# Design review: a nanobody against cyanobacterial chorismate mutase

The target is chorismate mutase from an unclassified member of the Cyanobacteriota.

Target sequence: MSPPYIAPLRAVRGAITLDTDSPKAMAEAVGELVGSLMRQNHIDAADIVSAFFTVTADITQANPATAIRLVRPDWQHVPMLCSQEPQIQGGLELCVRVLLQWYERMDHQVPSPTPLQGAVPVYLKGASRLRPDLT

Starting nanobody sequence: QVQLVESGGGLVRTGGSLRLSCAASGSISSNDAIKWYRQAPGLQREWIATIYSGDFVKYASSVEGRFTGSRENEETVYLYLNNLEPEDTAVYYCEVLVRATRLVYWGQGTQVTVSS

Here is the predicted structure of the unmutated complex.
Amino acid sequence: MSPPYIAPLRAVRGAITLDTDSPKAMAEAVGELVGSLMRQNHIDAADIVSAFFTVTADITQANPATAIRLVRPDWQHVPMLCSQEPQIQGGLELCVRVLLQWYERMDHQVPSPTPLQGAVPVYLKGASRLRPDLT
Amino acid sequence: QVQLVESGGGLVRTGGSLRLSCAASGSISSNDAIKWYRQAPGLQREWIATIYSGDFVKYASSVEGRFTGSRENEETVYLYLNNLEPEDTAVYYCEVLVRATRLVYWGQGTQVTVSS
Repeated sequence: MSPPYIAPLRAVRGAITLDTDSPKAMAEAVGELVGSLMRQNHIDAADIVSAFFTVTADITQANPATAIRLVRPDWQHVPMLCSQEPQIQGGLELCVRVLLQWYERMDHQVPSPTPLQGAVPVYLKGASRLRPDLT
Repeated sequence: QVQLVESGGGLVRTGGSLRLSCAASGSISSNDAIKWYRQAPGLQREWIATIYSGDFVKYASSVEGRFTGSRENEETVYLYLNNLEPEDTAVYYCEVLVRATRLVYWGQGTQVTVSS
């Protein structure tokens, strides 16, 4: 029996904008955002500690936490909260943000989590204006 | 403290099937997902499946459609290996991250050998 190890905690942010305030648009947007974050950071949903979503005040028709469970079966038990972000003049419209925390496992395979690398943030659609350096 | 014990490996011909078991002793929860890995001689370990609580299992593309995972209870999961090929020859391991303690445990593995 090999000795156990402590899994390091990692965190990353991302954002995406919706085309319209609707449940379908929310499900598509969070599916794309979360899928990209997990793929680029080699995250297994089983290792997610928490996901914190925020929405801008003009999003009233869907909760991103509910929406992601509809499109990702592997997120059924992920702890999530959603809050409205502060209304700041000049801010983005119809914007969903996420802060994702997970435990990183030490893996030994190419199709498993990759070698040590910094977390990769993801900013999609209208939210790409927040990080033009990430194009 | 948690201990994981894999079993059910053996020698089988191409096209054959095996059922692997992973038994955990100690304090784990149904929300502590159990992962299956394998390691062939001279290669790195390869993730093959994650067994979540409930009915959901995620598979690596290399085994999708041929392997089926299931969870009997908090401490016991199975991996059904079907349509085995010589390339599936490896030591198969299970691993768990215990969320309450952040500790990752894995077992000694069980050998699967697929002959042509």

Structures and binding effects alike were computed, the effects being judged from modelled complexes and the confidence in their interfaces; nothing was measured. Residues are numbered sequentially along each chain, not by an antibody scheme.

1. The first mutant carried I to M at position 34 in CDR1 and Y to Q at position 52 in CDR2. I34 had no steady contact with the target, while Y52 hydrogen-bonded to target D44 and packed against target A46. The double mutant was predicted to bind the target more tightly than the starting design, and it became the running best. Q52 kept the A46 packing but lost the D44 hydrogen bond, and M34 still touched nothing steadily. These contacts do not explain the gain.

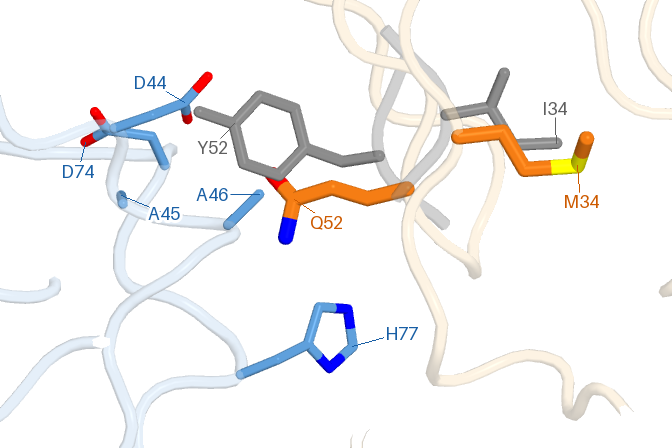
I to M at position 34 and Y to Q at position 52, near target D44, A46 and H77, with old side chains in gray, new ones in orange and target residues in blue. Each close-up shows one of several predicted models, with close polar atoms joined by dashes; the text counts only contacts that most of the models share.

2. The next mutant combined K to M at position 35 in CDR1 with L to F at position 103 in CDR3. K35 formed salt bridges with target D44 and D47 but also lay close to target R105, a like charge; L103 packed on target I6. With the running best as reference, predicted affinity increased, and both mutations were carried forward. M35 still packed on D44 and R105, and F103 reached P4 and Y5 as well as I6. A plausible reason is that uncharged M avoided repulsion from R105, though F103 may have contributed.

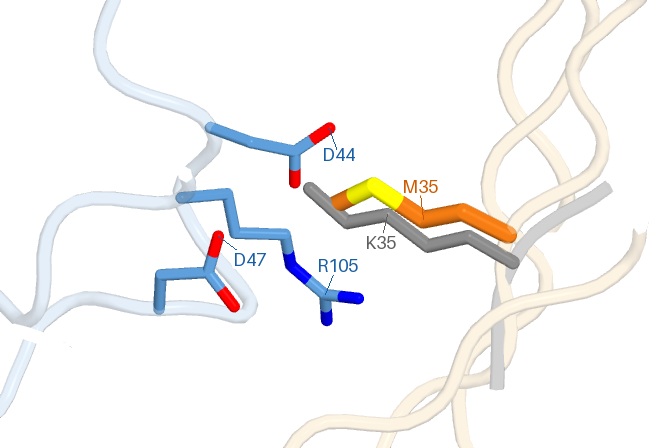
K to M at position 35, beside target D44, D47 and R105.

3. This mutant placed R at two positions: M to R at position 35 and Q to R at position 52. M35 packed on target D44 and R105, and Q52 on target A46. The pair was expected to lower affinity for the target, so the running best stayed as it was. R35 formed salt bridges with D44 and D47 but sat near the like charge of R105, while R52 turned to target H77. Nearby contacts from binder A33, R45 and T50 were lost. Repulsion between R35 and R105 probably offset some of what the salt bridges offered.

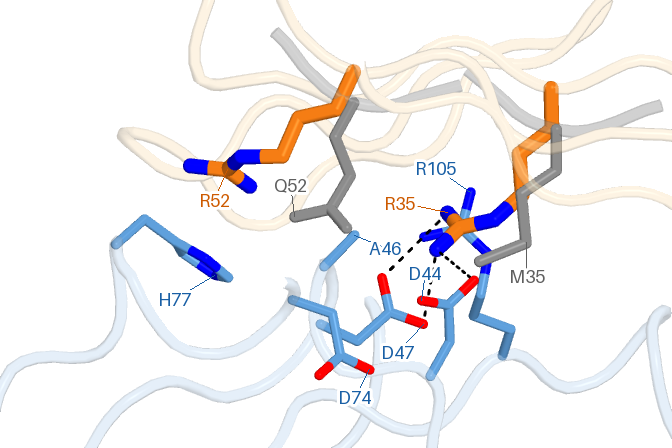
M to R at position 35 and Q to R at position 52, around target D44, D47, H77 and R105.

4. Here the mutations were K to V at position 58 in CDR2 and E to L at position 95 in CDR3. K58 lay near target R72, a like charge, and E95 made a salt bridge with target R105 and a hydrogen bond to target H108. The mutant was predicted to fall far short of the running best and was dropped. No reliable placement emerged, so its new contacts cannot be read. L95 has no charge to pair with R105, which may account for part of the loss; the share due to V58 is unknown.

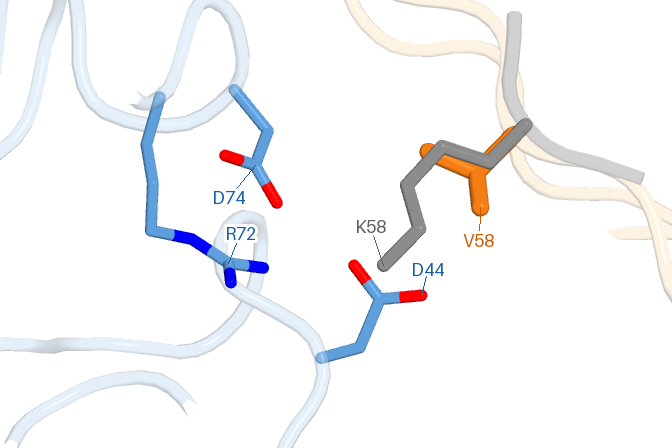
K to V at position 58, laid onto the earlier design's pose, near target D44, R72 and D74.

5. Two CDR3 residues changed to L: R to L at position 102 and Y to L at position 105. R102 packed on target I6 and Y103, paired backbone to backbone with target A7, and used its side chain to hydrogen-bond to A7's backbone. Y105 packed on target P4. The mutant was predicted to engage the target less tightly than the running best, which was kept. L105 still packed on P4, and L102 kept the backbone pairing and the Y103 contact. However, L102 lost the side-chain hydrogen bond, which a hydrocarbon side chain cannot make, and that is a likely contributor.

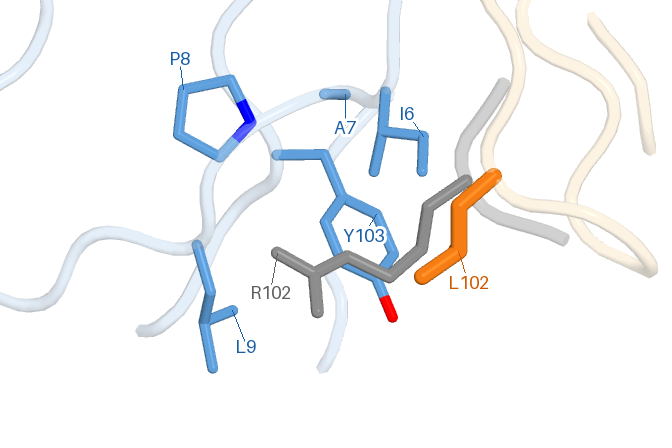
R to L at position 102, near target I6, A7 and Y103.

6. Four mutations came together: M to K at position 35, Q to Y at position 52, R to P at position 99 and F to L at position 103. In the running best, M35 packed on target D44 and R105, Q52 on A46, and F103 on P4, Y5 and I6, while the R99 side chain hydrogen-bonded to the backbone of target A46 and I48. The combination was expected to lower affinity for the target by a wide margin, and none of it was retained. K35 regained its salt bridges with D44 and D47, and Y52 its hydrogen bond to D44, yet P99 made only slight contact with Y103. Loss of R99's polar side chain is a reasonable suspect, but the four effects cannot be separated.

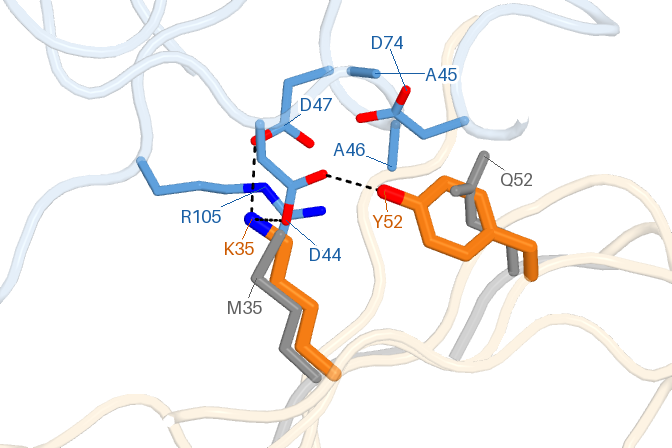
M to K at position 35 and Q to Y at position 52, beside target D44, A46, D47 and R105.

7. This mutant altered four aromatic or CDR3 contact positions: F to L at position 56, L to F at position 97, R to F at position 102 and F to Y at position 103. F56 packed on target P73 and D74; L97 on A7, Y103 and R105; F103 on P4, Y5 and I6. R102 held A7 through backbone and side chain and packed on I6 and Y103. Predicted affinity, with the running best as reference, decreased sharply, and the mutant was set aside. The model gave no dependable pose. F102 could not replace the polar side-chain bond to A7, but the individual contributions remain unresolved.

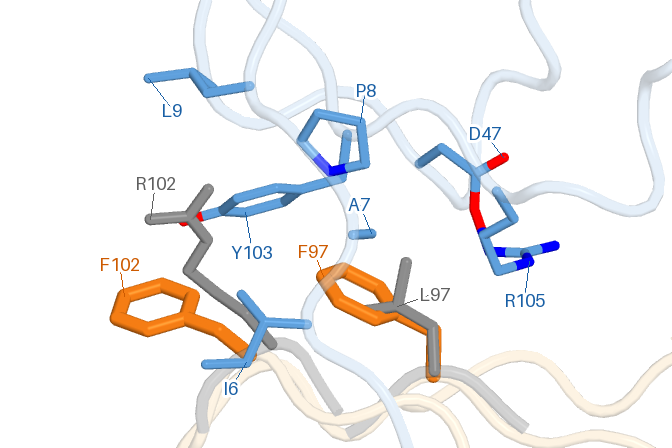
L to F at position 97 and R to F at position 102, near target I6, A7, Y103 and R105.

8. The mutations were T to K at position 50 in CDR2 and R to M at position 99 in CDR3. T50 hydrogen-bonded to target D44 and packed on it; the R99 side chain hydrogen-bonded to the backbone of target A46 and I48. The mutant was predicted to bind the target much less tightly than the running best, which did not change. K50 made salt bridges with D44 and D47 but came close to R105. M99 packed on target V49 and Y103, with its own backbone bonded to Y103. Nonpolar M99 could not supply R99's side-chain hydrogen bonds, a possible reason for the drop alongside the new charge at position 50.

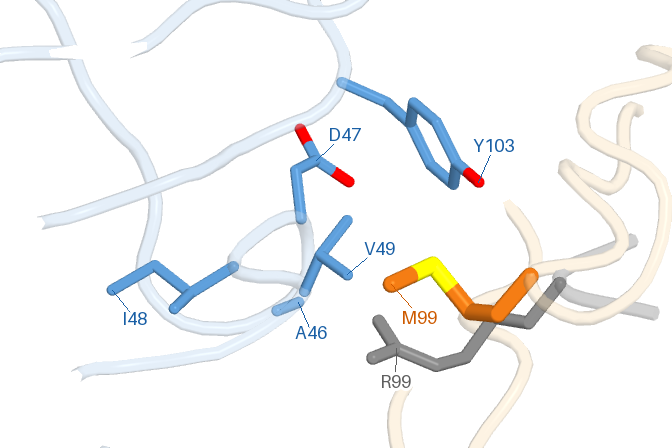
R to M at position 99, near target A46, I48, V49 and Y103.

9. Another four mutations were combined: G to N at position 54 in CDR2, and E to D at position 95, V to I at position 96 and F to L at position 103 in CDR3. G54 had no steady contact and V96 only a marginal one with target R105. E95 bonded to R105 and H108, and F103 packed on P4, Y5 and I6. The mutant was expected to surpass the running best in binding the target, and it took that place with all four mutations. D95 kept the R105 salt bridge but not the H108 bond, and L103 packed on I6 alone. Elsewhere, binder F56 gained packing on Q76, W106 a hydrogen bond to the backbone of P3, and Q108 one to S2. No single mutation can be credited.

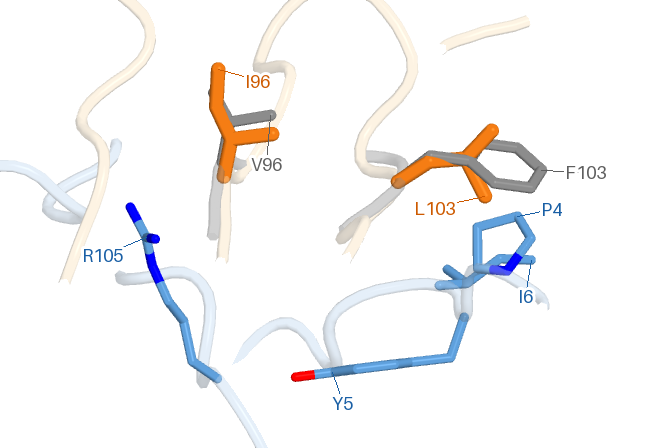
V to I at position 96 and F to L at position 103, near target P4, Y5, I6 and R105.

10. Two CDR3 mutations followed: R to N at position 99 and Y to R at position 105. R99's side chain held the backbone of target A46 and I48 by hydrogen bonds, and Y105 packed on target P4. The binder bearing both was predicted to engage the target far less tightly than the running best did, so neither was kept. The pose was too uncertain to interpret. N99 is polar but shorter than R, so it may not have reached the same partners; R105 in the binder also replaced an aromatic ring with a charge.

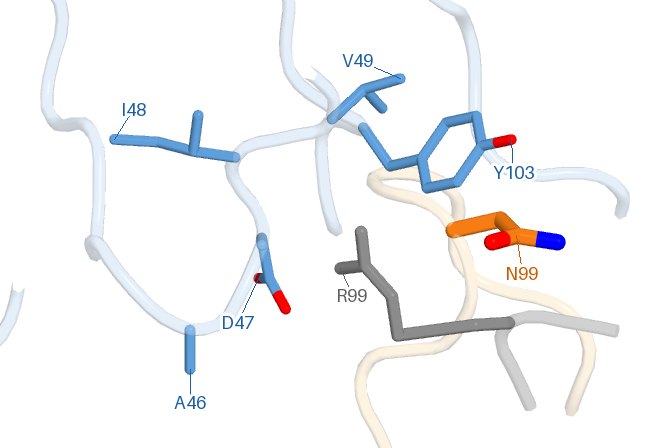
R to N at position 99, laid onto the earlier design's pose, near target A46, I48 and Y103.

11. This mutant carried M to K at position 35, V to T at position 57, D to E at position 95 and A to L at position 100. M35 packed on target D44 and R105, D95 made a salt bridge with R105, and V57 and A100 had no steady contacts. Predicted affinity for the target decreased relative to the running best, which was retained. E95 preserved the salt bridge, and positions 57 and 100 stayed out of contact. K35 bonded to D44 and D47 while again lying near R105, so charge repulsion may have contributed. Contacts from binder W106 and Q108 to target P3, H108 and S2 also disappeared.

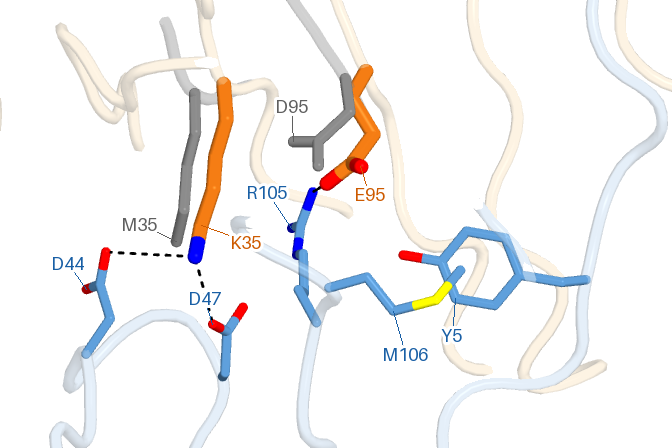
M to K at position 35 and D to E at position 95, around target D44, D47 and R105.

12. The mutations here were A to T at position 33, R to K at position 102, L to K at position 103 and Y to T at position 105. A33's backbone hydrogen-bonded to target R105, R102 engaged A7, I6 and Y103, L103 packed on I6, and Y105 on P4. The mutant was predicted to fall far short of the running best and was not carried forward. T33 kept the backbone bond and added packing on A46. K102 kept its backbone pairing with A7 but lost the side-chain bond, while T105 scarcely met P4. The smaller, nonaromatic T105 probably offered P4 less surface, though the other changes could matter as much.

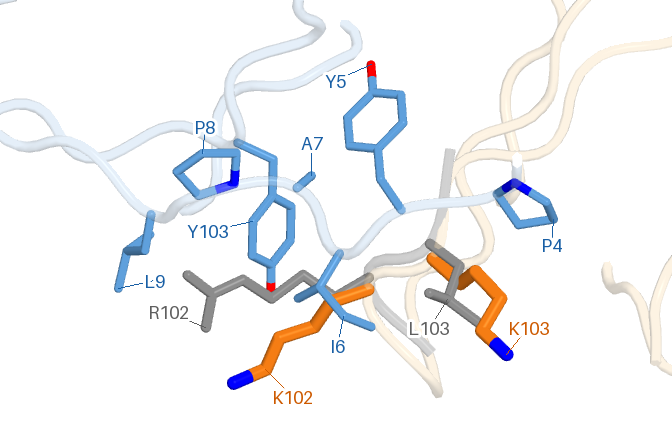
R to K at position 102 and L to K at position 103, near target P4, I6, A7 and Y103.

13. The next pair was F to I at position 56 in CDR2 and L to R at position 97 in CDR3. F56 packed on target P73, D74 and Q76, while L97 packed on D47 and Y103. The pair was expected to lower affinity for the target greatly, leaving the running best in place. No trustworthy pose was available for reading new contacts. I56 lacked the flat aromatic face of F, and R97 brought charge to a position previously filled by a nonpolar side chain; either could have contributed.

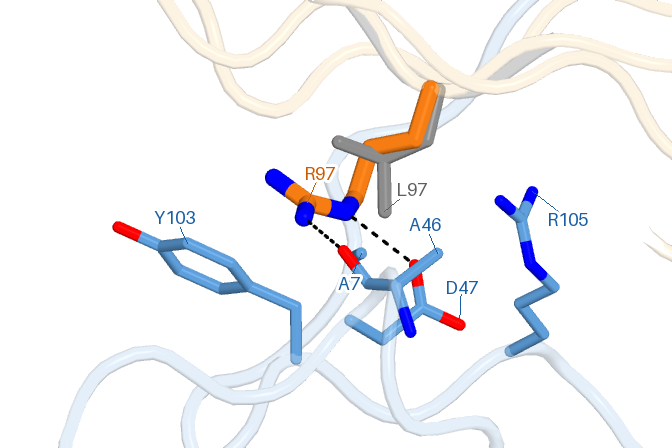
L to R at position 97, near target D47, Y103 and R105.

14. Two neighbouring CDR3 residues changed: R to Y at position 102 and L to I at position 103. R102 packed on target I6 and Y103 and bonded to A7 through both backbone and side chain; L103 packed on I6. The mutant was predicted to bind the target less tightly than the running best and was left behind. Y102 kept the backbone pairing and Y103 packing but not the side-chain bond to A7, and I103 made only faint contact with P4, Y5 and I6. Weaker engagement of I6 and A7 is the likeliest reading.

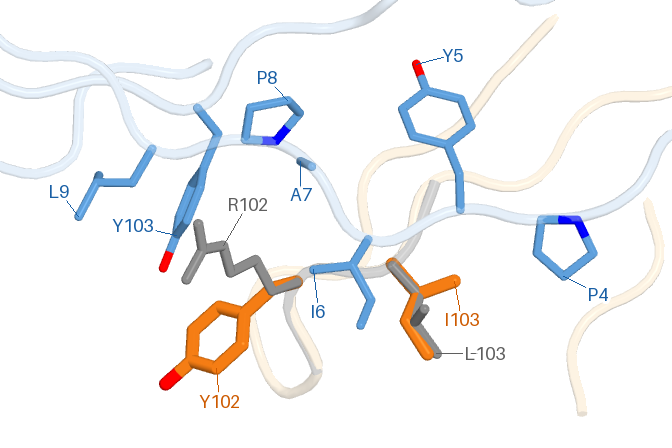
R to Y at position 102 and L to I at position 103, near target I6, A7 and Y103.

15. This mutant combined T to S at position 50, D to T at position 95, L to P at position 97 and R to T at position 102. T50 bonded to and packed on target D44, D95 formed a salt bridge with R105, L97 packed on D47 and Y103, and R102 held A7. With the running best as reference, predicted affinity decreased by a large margin, and the mutations were discarded. The complex was not placed confidently. T95 could not sustain a salt bridge, which plausibly hurt, but three other contact residues changed with it.

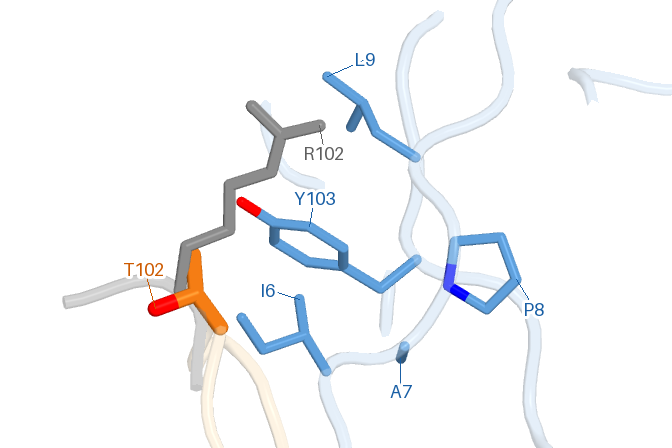
R to T at position 102, near target I6, A7 and Y103.

The overall best was therefore the mutant from paragraph 9, predicted to bind far better than the starting design. It differed from that design by M34, M35, Q52, N54, D95 and I96; position 103 had returned to L.

Final nanobody sequence: QVQLVESGGGLVRTGGSLRLSCAASGSISSNDAMMWYRQAPGLQREWIATIQSNDFVKYASSVEGRFTGSRENEETVYLYLNNLEPEDTAVYYCDILVRATRLVYWGQGTQVTVSS

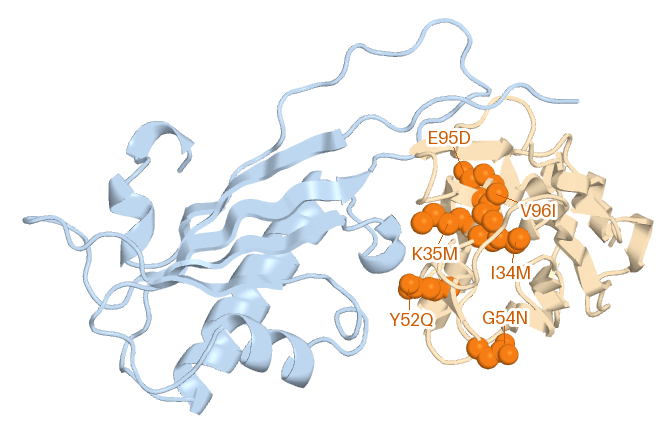
The whole final complex, with the target in pale blue, the binder in pale orange and the side chains that differ from the start as orange spheres.

The predictions favor a binder that reads this target mainly through CDR3, with support from CDR1 and CDR2. Because mutations always came in groups, each lesson below is a tendency, not an isolated effect.

At position 95, an acid suits target R105: D and E both kept the salt bridge, whereas L and T appeared only in much weaker mutants. At position 99, R is favored for its side-chain bonds to the backbone of A46 and I48; P, M and N all accompanied large losses. R is also favored at position 102, where L, F, K, Y and T all came with losses. Position 97 favored L over F, R or P, and position 103 accepted L or F, while Y, K and I fared worse in their combinations. Y at position 105 is the safest choice against P4.

In CDR2, F at position 56 suits the surface of P73, D74 and Q76, and T at position 50 suits D44. K at position 58 lies near D44 and D74 in the final model and is worth keeping, though its replacement was tested only once. Q at position 52 fared better than R or a return to Y, without a clear explanation from contacts.

The main caution concerns position 35. The acids D44 and D47 invite a positive charge, but R105 sits beside them, and K or R there never accompanied a gain once M was in place. The predictions favor uncharged M at that spot, acids kept for R105, and the polar side chains of R99 and R102 left intact.